# Substitutions in a nanobody against a polymer-forming cytoskeletal protein

The target is a bacterial polymer-forming cytoskeletal protein.

Target sequence: MRTGFSGSEETLLGRGAEFNGTLTFKDSVRIEGKLTGEISSDGTLIIGEGGEVQAEIKVDTVIIQGRLVGNVQAKSAVELHATGFLKGNVTTVSLNIHKGAIFNGTSSMPEGPITAQPPVQTSTLPDL

Starting nanobody, numbered sequentially along the chain: QVQLVESGGGLVQAGGSLRLSCVVSGSVSRVDATGWYRQAPGKQRELVAAIYGKDVIIYVDSVKGRFTISKDNAKKTVYLQMNSLKPEDTADYFCNLKYRDGGEYEVWGQGTQVTVSS

Predicted complex (target, then binder):
């Protein structure tokens, strides 16, 4: 995977980087620097331990090991890891908060599964 | 030696469009980022838009929705399509390339002037 002018296959916004604006990407990006503004993608955002992001987030999946301040809309998942800090409101179908993480905000989930909520499923117990 | 040559600047009325081009000459090993910066008289140079790695794109808020950065890898050319231009977009526009070749390097073009009249 030689990159030449086409650019590196893996993308890291490293420490020392500081941006104010809108970030978009297709597959994934890891941020270990500072970003203020907006992040929009159908892919995966990783905020690494050095990352400091103050942004409105619209992604498929976000993994937070660093610091995020802002509102998050994640279609598939938000994973807040042990070193992670999140301040803001979260909308997602899956929120996983690891032991040691700090979450200061609200969470909401779409009502997609309410019609699929099984009634009491004790029928999986065998009858004897 | 890597050189950047910008073109496409000029005088345009407000609401108009321009397309800037930046041709990269020389051998580049590993491009980390490429983009466009601008500098108005008496101000510091500021980011306008950049492509990091293969396809991670950043825009400053003042140009979002109006400007589009792209690149053609075969031509080693970076473009900035500027639509709905405003007088505050008047500046000298510079192409930038960050790359690796045994070390980390940053190179700038000479600049191309964009003037937006009201």

Every structure and binding outcome here is computed, not measured.

## Mutant 1: glycine 53 to leucine, lysine 54 to arginine, isoleucine 57 to histidine

The starting nanobody is our working design. In its CDR2, Gly53 and Lys54 graze target Thr11, and Ile57 forms a backbone-to-backbone hydrogen bond with target Thr24. Does this mutant bind better?

Result: No, it is predicted to bind far worse. It has no reliable pose, and no one substitution can be blamed.

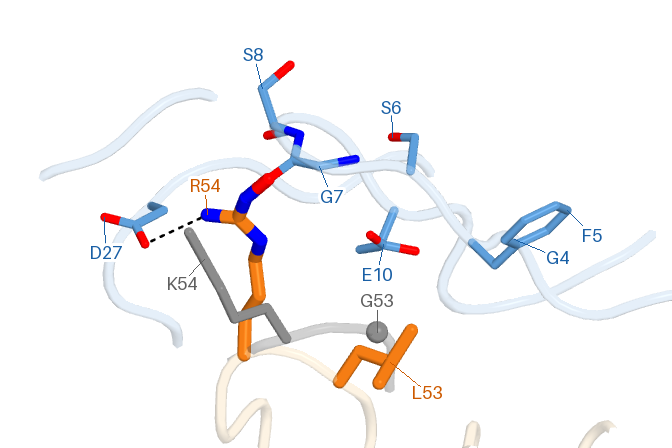
Arg54 and Leu53 near target Gly7, Ser8 and Asp27, with old side chains gray, new ones orange and target residues blue. Each close-up shows one of several predicted models, with close polar atoms joined by dashes; the text counts only contacts that most of the models share.

## Mutant 2: glycine 53 to asparagine

Gly53 only brushes target Thr11. How does this mutant compare with the working design?

Result: Predicted binding is far weaker. Its placement is uncertain, and so light an original contact does not explain the loss.

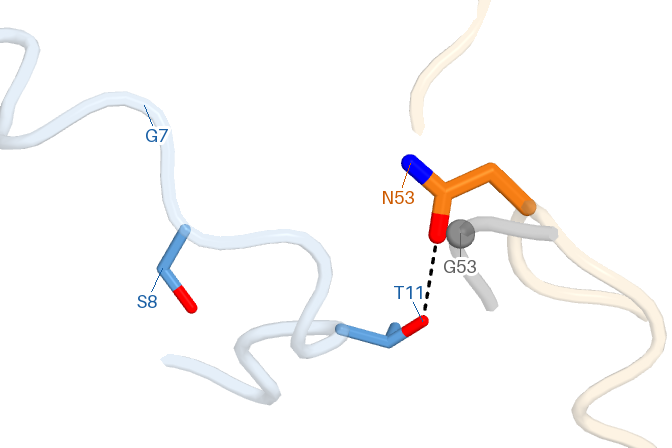
Glycine 53 to asparagine, with target Gly7, Ser8 and Thr11.

## Mutant 3: valine 28 to leucine, tyrosine 52 to glutamate, valine 56 to arginine

Val28, in CDR1, has no steady contact. Tyr52 rests on target Leu13 and Phe19, and Val56 on target Thr11, Leu23, Phe25 and Val29. Is this bad news for binding?

Result: Yes, modelled binding suffers badly. No dependable pose emerges. Burying charges against these mostly hydrophobic residues is probably costly.

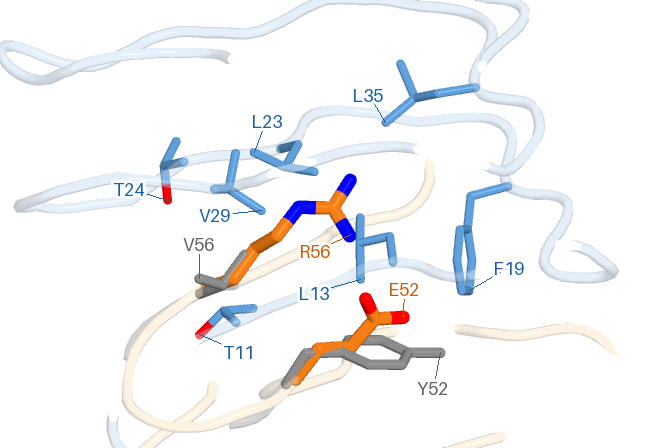
Arg56 and Glu52 overlaid on the earlier pose, with target Leu13, Phe19, Leu23 and Val29.

## Mutant 4: isoleucine 58 to aspartate, tyrosine 59 to leucine

Ile58 lies against target Phe19 and Leu23, while Tyr59 pairs its backbone with that of target Thr22. Is this pair worth keeping?

Result: No, predicted binding declines steeply, with no settled pose. Leucine could still form the backbone bond, so a carboxylate on the hydrophobic patch is the likelier culprit.

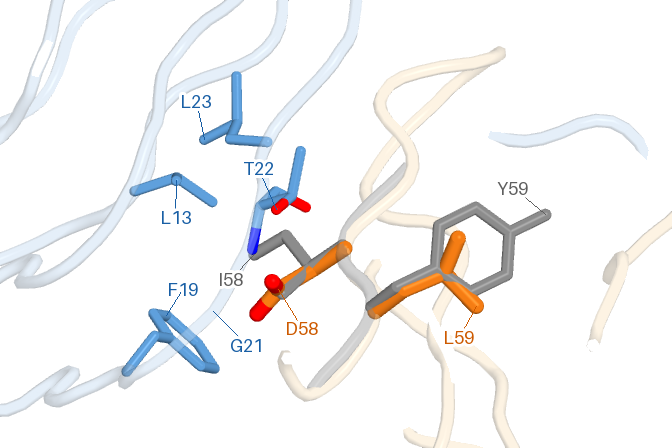
Asp58 and Leu59 overlaid on the earlier pose, with target Phe19, Thr22 and Leu23.

## Mutant 5: alanine 33 to serine, isoleucine 58 to aspartate

Ala33 makes no lasting contact, and Ile58 covers target Phe19 and Leu23. Should this mutant bind worse than the working design?

Result: Yes, it is expected to bind far worse, again without a credible pose. Asp58 is common to this mutant and the previous one, which strengthens the suspicion without isolating it.

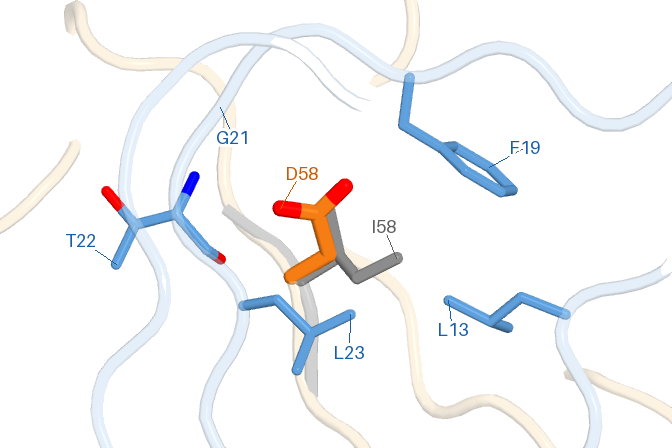
Asp58 overlaid on the earlier pose, with target Phe19 and Leu23.

## Mutant 6: serine 29 to valine, valine 31 to leucine, isoleucine 57 to serine

Ser29 and Val31 have no consistent contacts, and Ile57 bonds to target Thr24 through the backbone. Does binding improve?

Result: No, computed binding falls sharply, and the pose is unresolved. Serine favors strands less than isoleucine and may loosen the pairing, though the CDR1 substitutions could contribute.

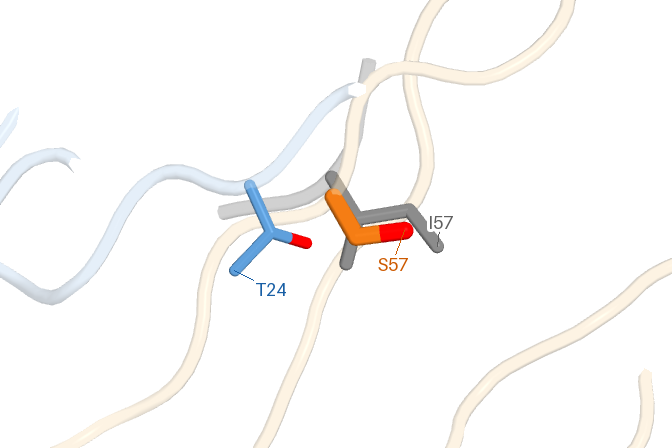
Isoleucine 57 to serine, with target Thr24.

## Mutant 7: isoleucine 57 to aspartate

The backbone of Ile57 pairs with a target strand at Thr24. How does aspartate compare?

Result: It is predicted to bind far worse, with no trustworthy pose. The side chain matters even at a backbone contact, perhaps because aspartate is a poor strand former.

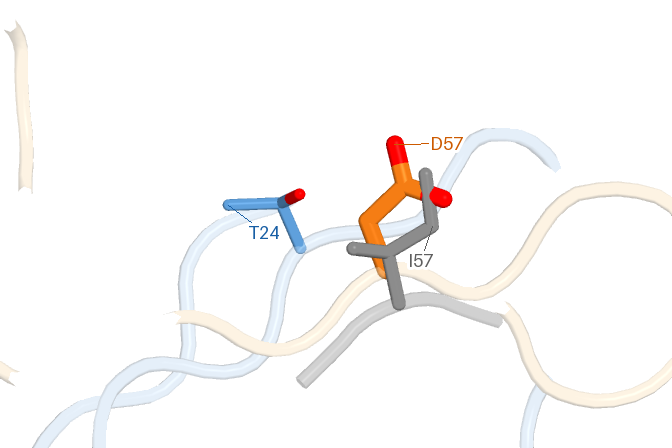
Isoleucine 57 to aspartate, with target Thr24.

## Mutant 8: tyrosine 52 to leucine, glycine 53 to leucine

Tyr52 covers target Leu13 and Phe19, and Gly53 skims target Thr11. Do two leucines spell trouble?

Result: Yes, modelled binding drops heavily, and the nanobody finds no clear position. Leucine may be a poor stand-in for the broad ring, or may crowd position 53.

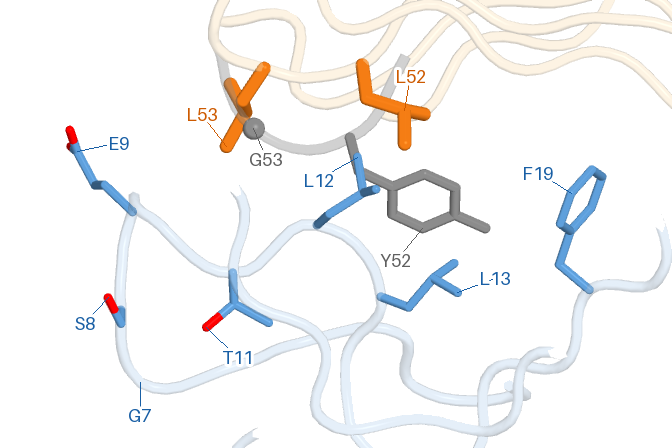
Leu52 and Leu53, with target Thr11, Leu13 and Phe19.

## Mutant 9: serine 29 to threonine, lysine 54 to methionine, valine 56 to threonine

Ser29 has no steady partner, Lys54 grazes target Thr11, and Val56 nestles among target Thr11, Leu23, Phe25 and Val29. Would we keep these?

Result: No, predicted binding is much poorer and the pose unreliable. Threonine resembles valine in shape, but its hydroxyl may not suit this greasy site. The other substitutions may share the blame.

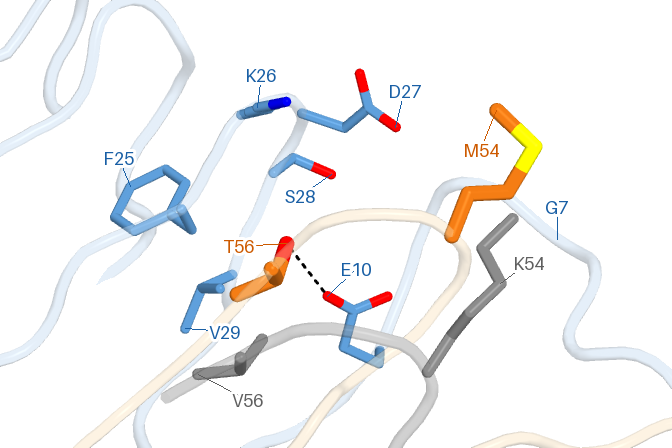
Thr56 and Met54, with target Phe25, Lys26, Asp27 and Val29.

## Mutant 10: isoleucine 57 to lysine

Ile57 shares a backbone hydrogen bond with target Thr24. Should lysine bind worse?

Result: Yes, it is expected to bind worse, though less drastically than aspartate. The backbone bond survives. Lysine may tolerate a strand while supporting it less well than a beta-branched residue.

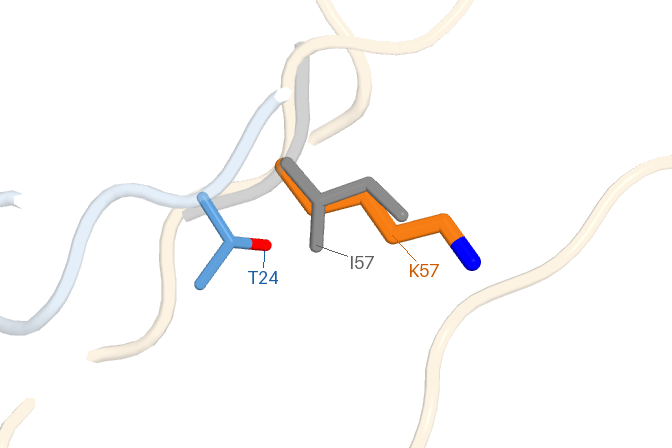
Isoleucine 57 to lysine, with target Thr24.

## Mutant 11: aspartate 32 to histidine

Asp32, in CDR1, has no regular contact with the target. Does histidine raise binding?

Result: No, predicted binding is far lower, with no convincing pose. The contacts offer no explanation, although the lost negative charge might matter.

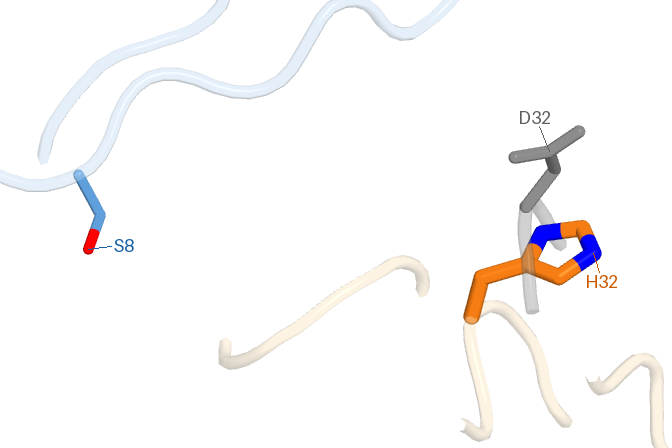
Aspartate 32 to histidine, with target Ser8.

## Mutant 12: serine 29 to proline, valine 31 to isoleucine, tyrosine 52 to leucine

Ser29 and Val31 lack stable contacts, while Tyr52 leans on target Leu13 and Phe19. Where does this mutant stand?

Result: It binds worse in the prediction, and its pose is doubtful. Losing the tyrosine ring is a plausible cause, but the CDR1 substitutions cloud the comparison.

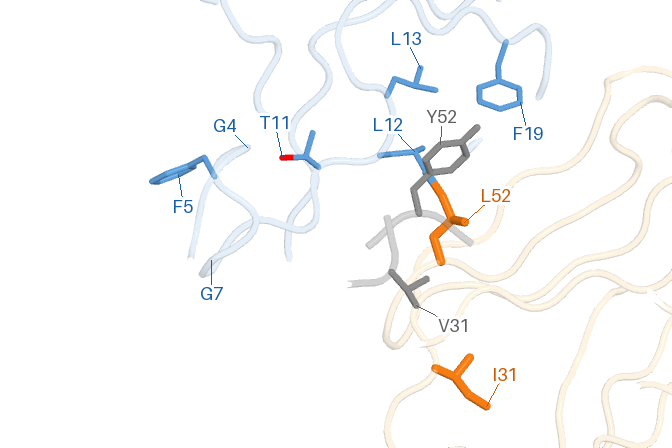
Leu52 and Ile31, with target Phe5, Leu13 and Phe19.

## Mutant 13: valine 28 to isoleucine, tyrosine 52 to isoleucine, valine 56 to glutamine

Val28 has no steady partner. Tyr52 meets target Leu13 and Phe19, and Val56 meets target Thr11, Leu23, Phe25 and Val29. Does binding suffer?

Result: Yes, severely in the model, which yields no firm pose. Removing the ring or putting a polar amide at 56 could each spoil the hydrophobic packing.

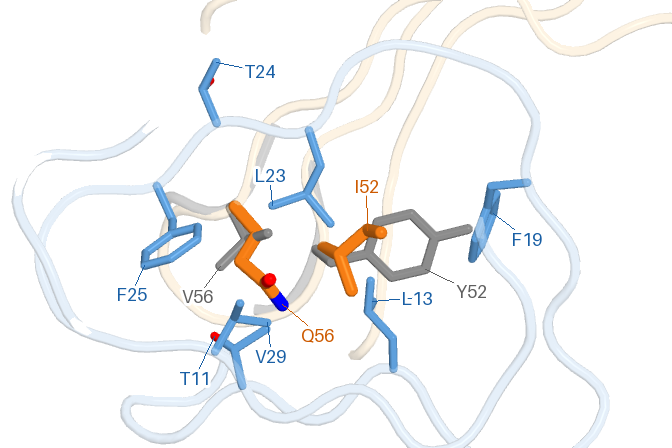
Gln56 and Ile52 overlaid on the earlier pose, with target Leu13, Phe19, Phe25 and Val29.

## Mutant 14: tyrosine 52 to histidine

Tyr52 sits against target Leu13 and Phe19. Is a different ring worth adopting?

Result: No, computed binding declines greatly, with no secure pose. This substitution isolates position 52, where histidine is probably too small or polar to replace tyrosine.

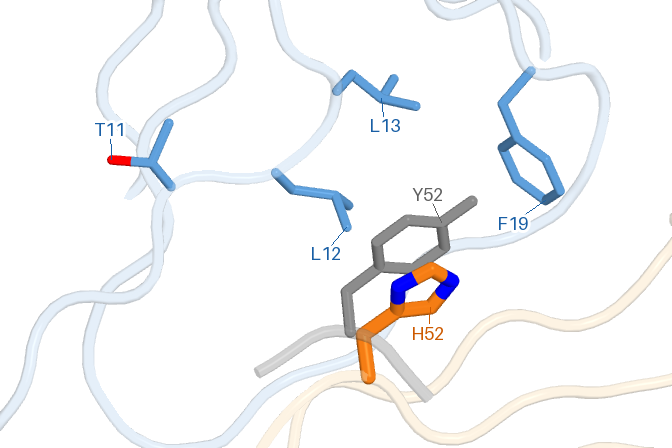
Tyrosine 52 to histidine, with target Thr11, Leu13 and Phe19.

## Mutant 15: aspartate 32 to glutamate, glycine 53 to aspartate, isoleucine 57 to valine

Asp32 has no lasting contact, Gly53 brushes target Thr11, and Ile57 pairs with the backbone of target Thr24. Should we expect weaker binding?

Result: No, it is predicted to bind far better, and all three substitutions enter the working design. Glu32 hydrogen-bonds to the backbone of target Gly14, Asp53 still only grazes Thr11, and Val57 keeps the strand pairing.

The pose shifts. Binder Ala50 now contacts target Phe19, Tyr52 reaches target Thr11, and Ile58 reaches target Gly21. Binder Val56 leaves target Leu23, and binder Asp55 no longer sits near the like charge of target Asp27.

Glutamate's extra reach and valine's beta branch plausibly help, but no substitution can be credited alone. Position 53 evidently need not be glycine.

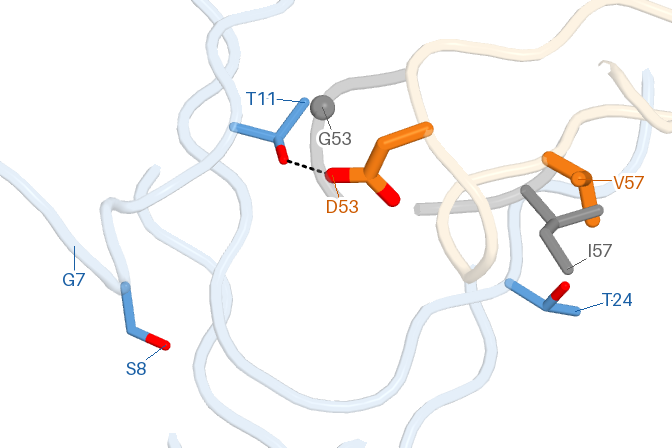
Val57 and Asp53, with target Ser8, Thr11 and Thr24.

## Mutant 16: glutamate 104 to tyrosine

In the working design, Glu104 of CDR3 hydrogen-bonds to the backbone of target Gly16. Does tyrosine bind better?

Result: Yes, predicted binding goes up, and Tyr104 joins the working design. It lies against target Gly16 and Ala17. Binder Lys98 also gains contact with target Phe19, and binder Arg100 bonds to the backbone of target Arg15. These small loop residues probably offer a surface better used by packing than by an exposed hydrogen bond.

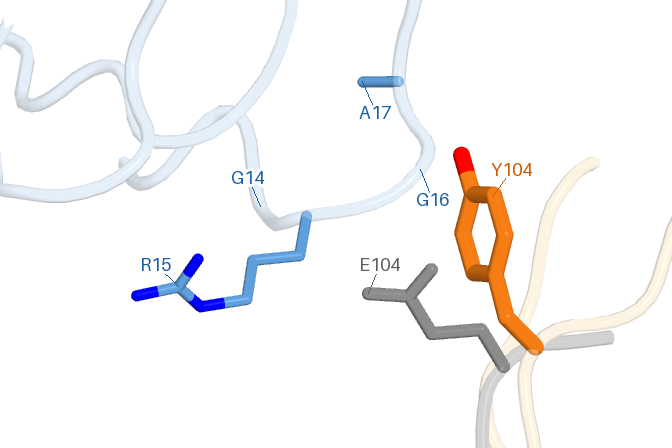
Glutamate 104 to tyrosine, with target Arg15, Gly16 and Ala17.

## Mutant 17: tyrosine 52 to alanine, tyrosine 104 to tryptophan

Tyr52 now spans target Thr11, Leu13 and Phe19, and Tyr104 covers target Gly16 and Ala17. How does this pair compare with the working design?

Result: Modelled binding is worse, so both tyrosines stay. Ala52 loses target Phe19 and only skims Thr11 and Leu13, while Trp104 keeps just Gly16. The pose moves, bringing binder Val31 to target Gly4 and binder Lys71 to target Phe5, but binder Arg100 loses its bond to target Arg15. Lost packing at 52 is a likely cause, though tryptophan may contribute.

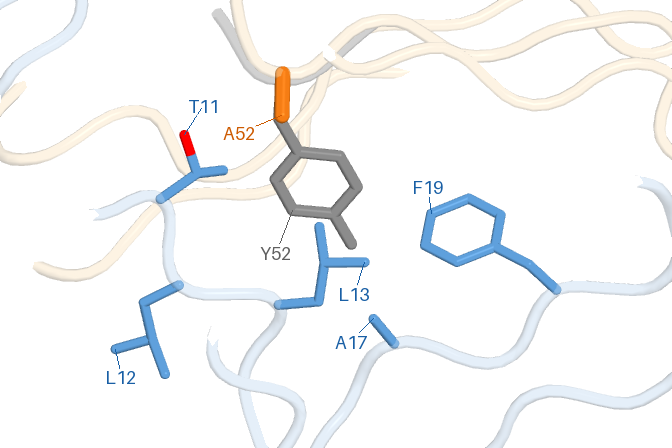
Tyrosine 52 to alanine, with target Thr11, Leu13 and Phe19.

## Mutant 18: tyrosine 104 to leucine, glutamate 106 to aspartate

Tyr104 rests on target Gly16 and Ala17, and Glu106 has no consistent contact. Is this pair bad news?

Result: No, predicted binding rises, and both substitutions are kept. Leu104 covers the same two residues, so a ring seems unnecessary, while Asp106 still has no steady partner. The contacts do not reveal which substitution helps.

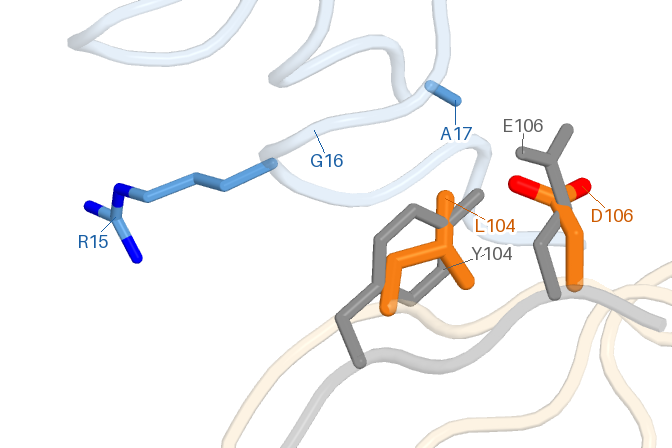
Leu104 and Asp106, with target Arg15, Gly16 and Ala17.

## What the target wants from a binder

Mutant 18 is the best design overall, with a confidently modelled interface and far better predicted binding than the start. It carries Glu32, Asp53, Val57, Leu104 and Asp106.

Final sequence: QVQLVESGGGLVQAGGSLRLSCVVSGSVSRVEATGWYRQAPGKQRELVAAIYDKDVVIYVDSVKGRFTISKDNAKKTVYLQMNSLKPEDTADYFCNLKYRDGGLYDVWGQGTQVTVSS

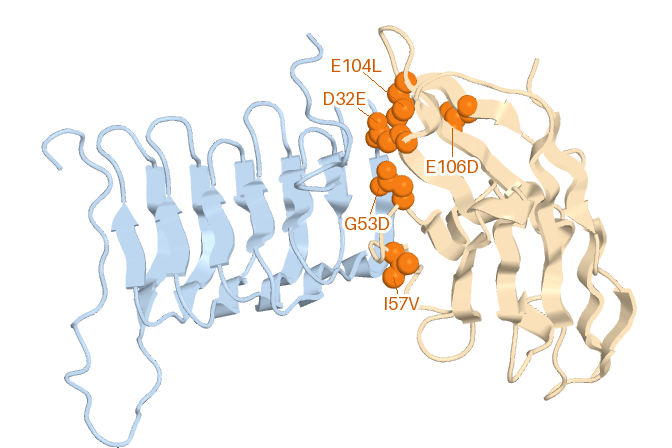
The final complex, with the target pale blue, the binder pale orange and side chains that differ from the start as orange spheres.

The predictions favor a CDR2 strand paired with the target's, binder Val57 to Thr24 and binder Tyr59 to Thr22, with a beta-branched hydrophobic residue at 57. Beside it, they favor nonpolar packing: binder Tyr52 on target Thr11, Leu13 and Phe19, Val56 on target Thr11, Phe25 and Val29, and Ile58 on target Phe19, Gly21 and Leu23. Binder Leu47, Ala50 and Lys98 also surround target Phe19.

Along the target loop from Gly14 to Ala17, the favored design bonds to the backbone through binder Glu32 and Arg100, and packs with leucine at 104, where tyrosine also outperforms glutamate. Binder Asp61 and Lys64 hydrogen-bond to target Thr22, and Lys64 forms a salt bridge with target Glu38, though neither position is varied here.

The predictions argue against replacing Tyr52, against aspartate or lysine at 57, and, on the background of the starting design, against histidine at 32 or asparagine at 53. They also disfavor polar or charged side chains at 56 and 58, although that evidence comes only from combined substitutions.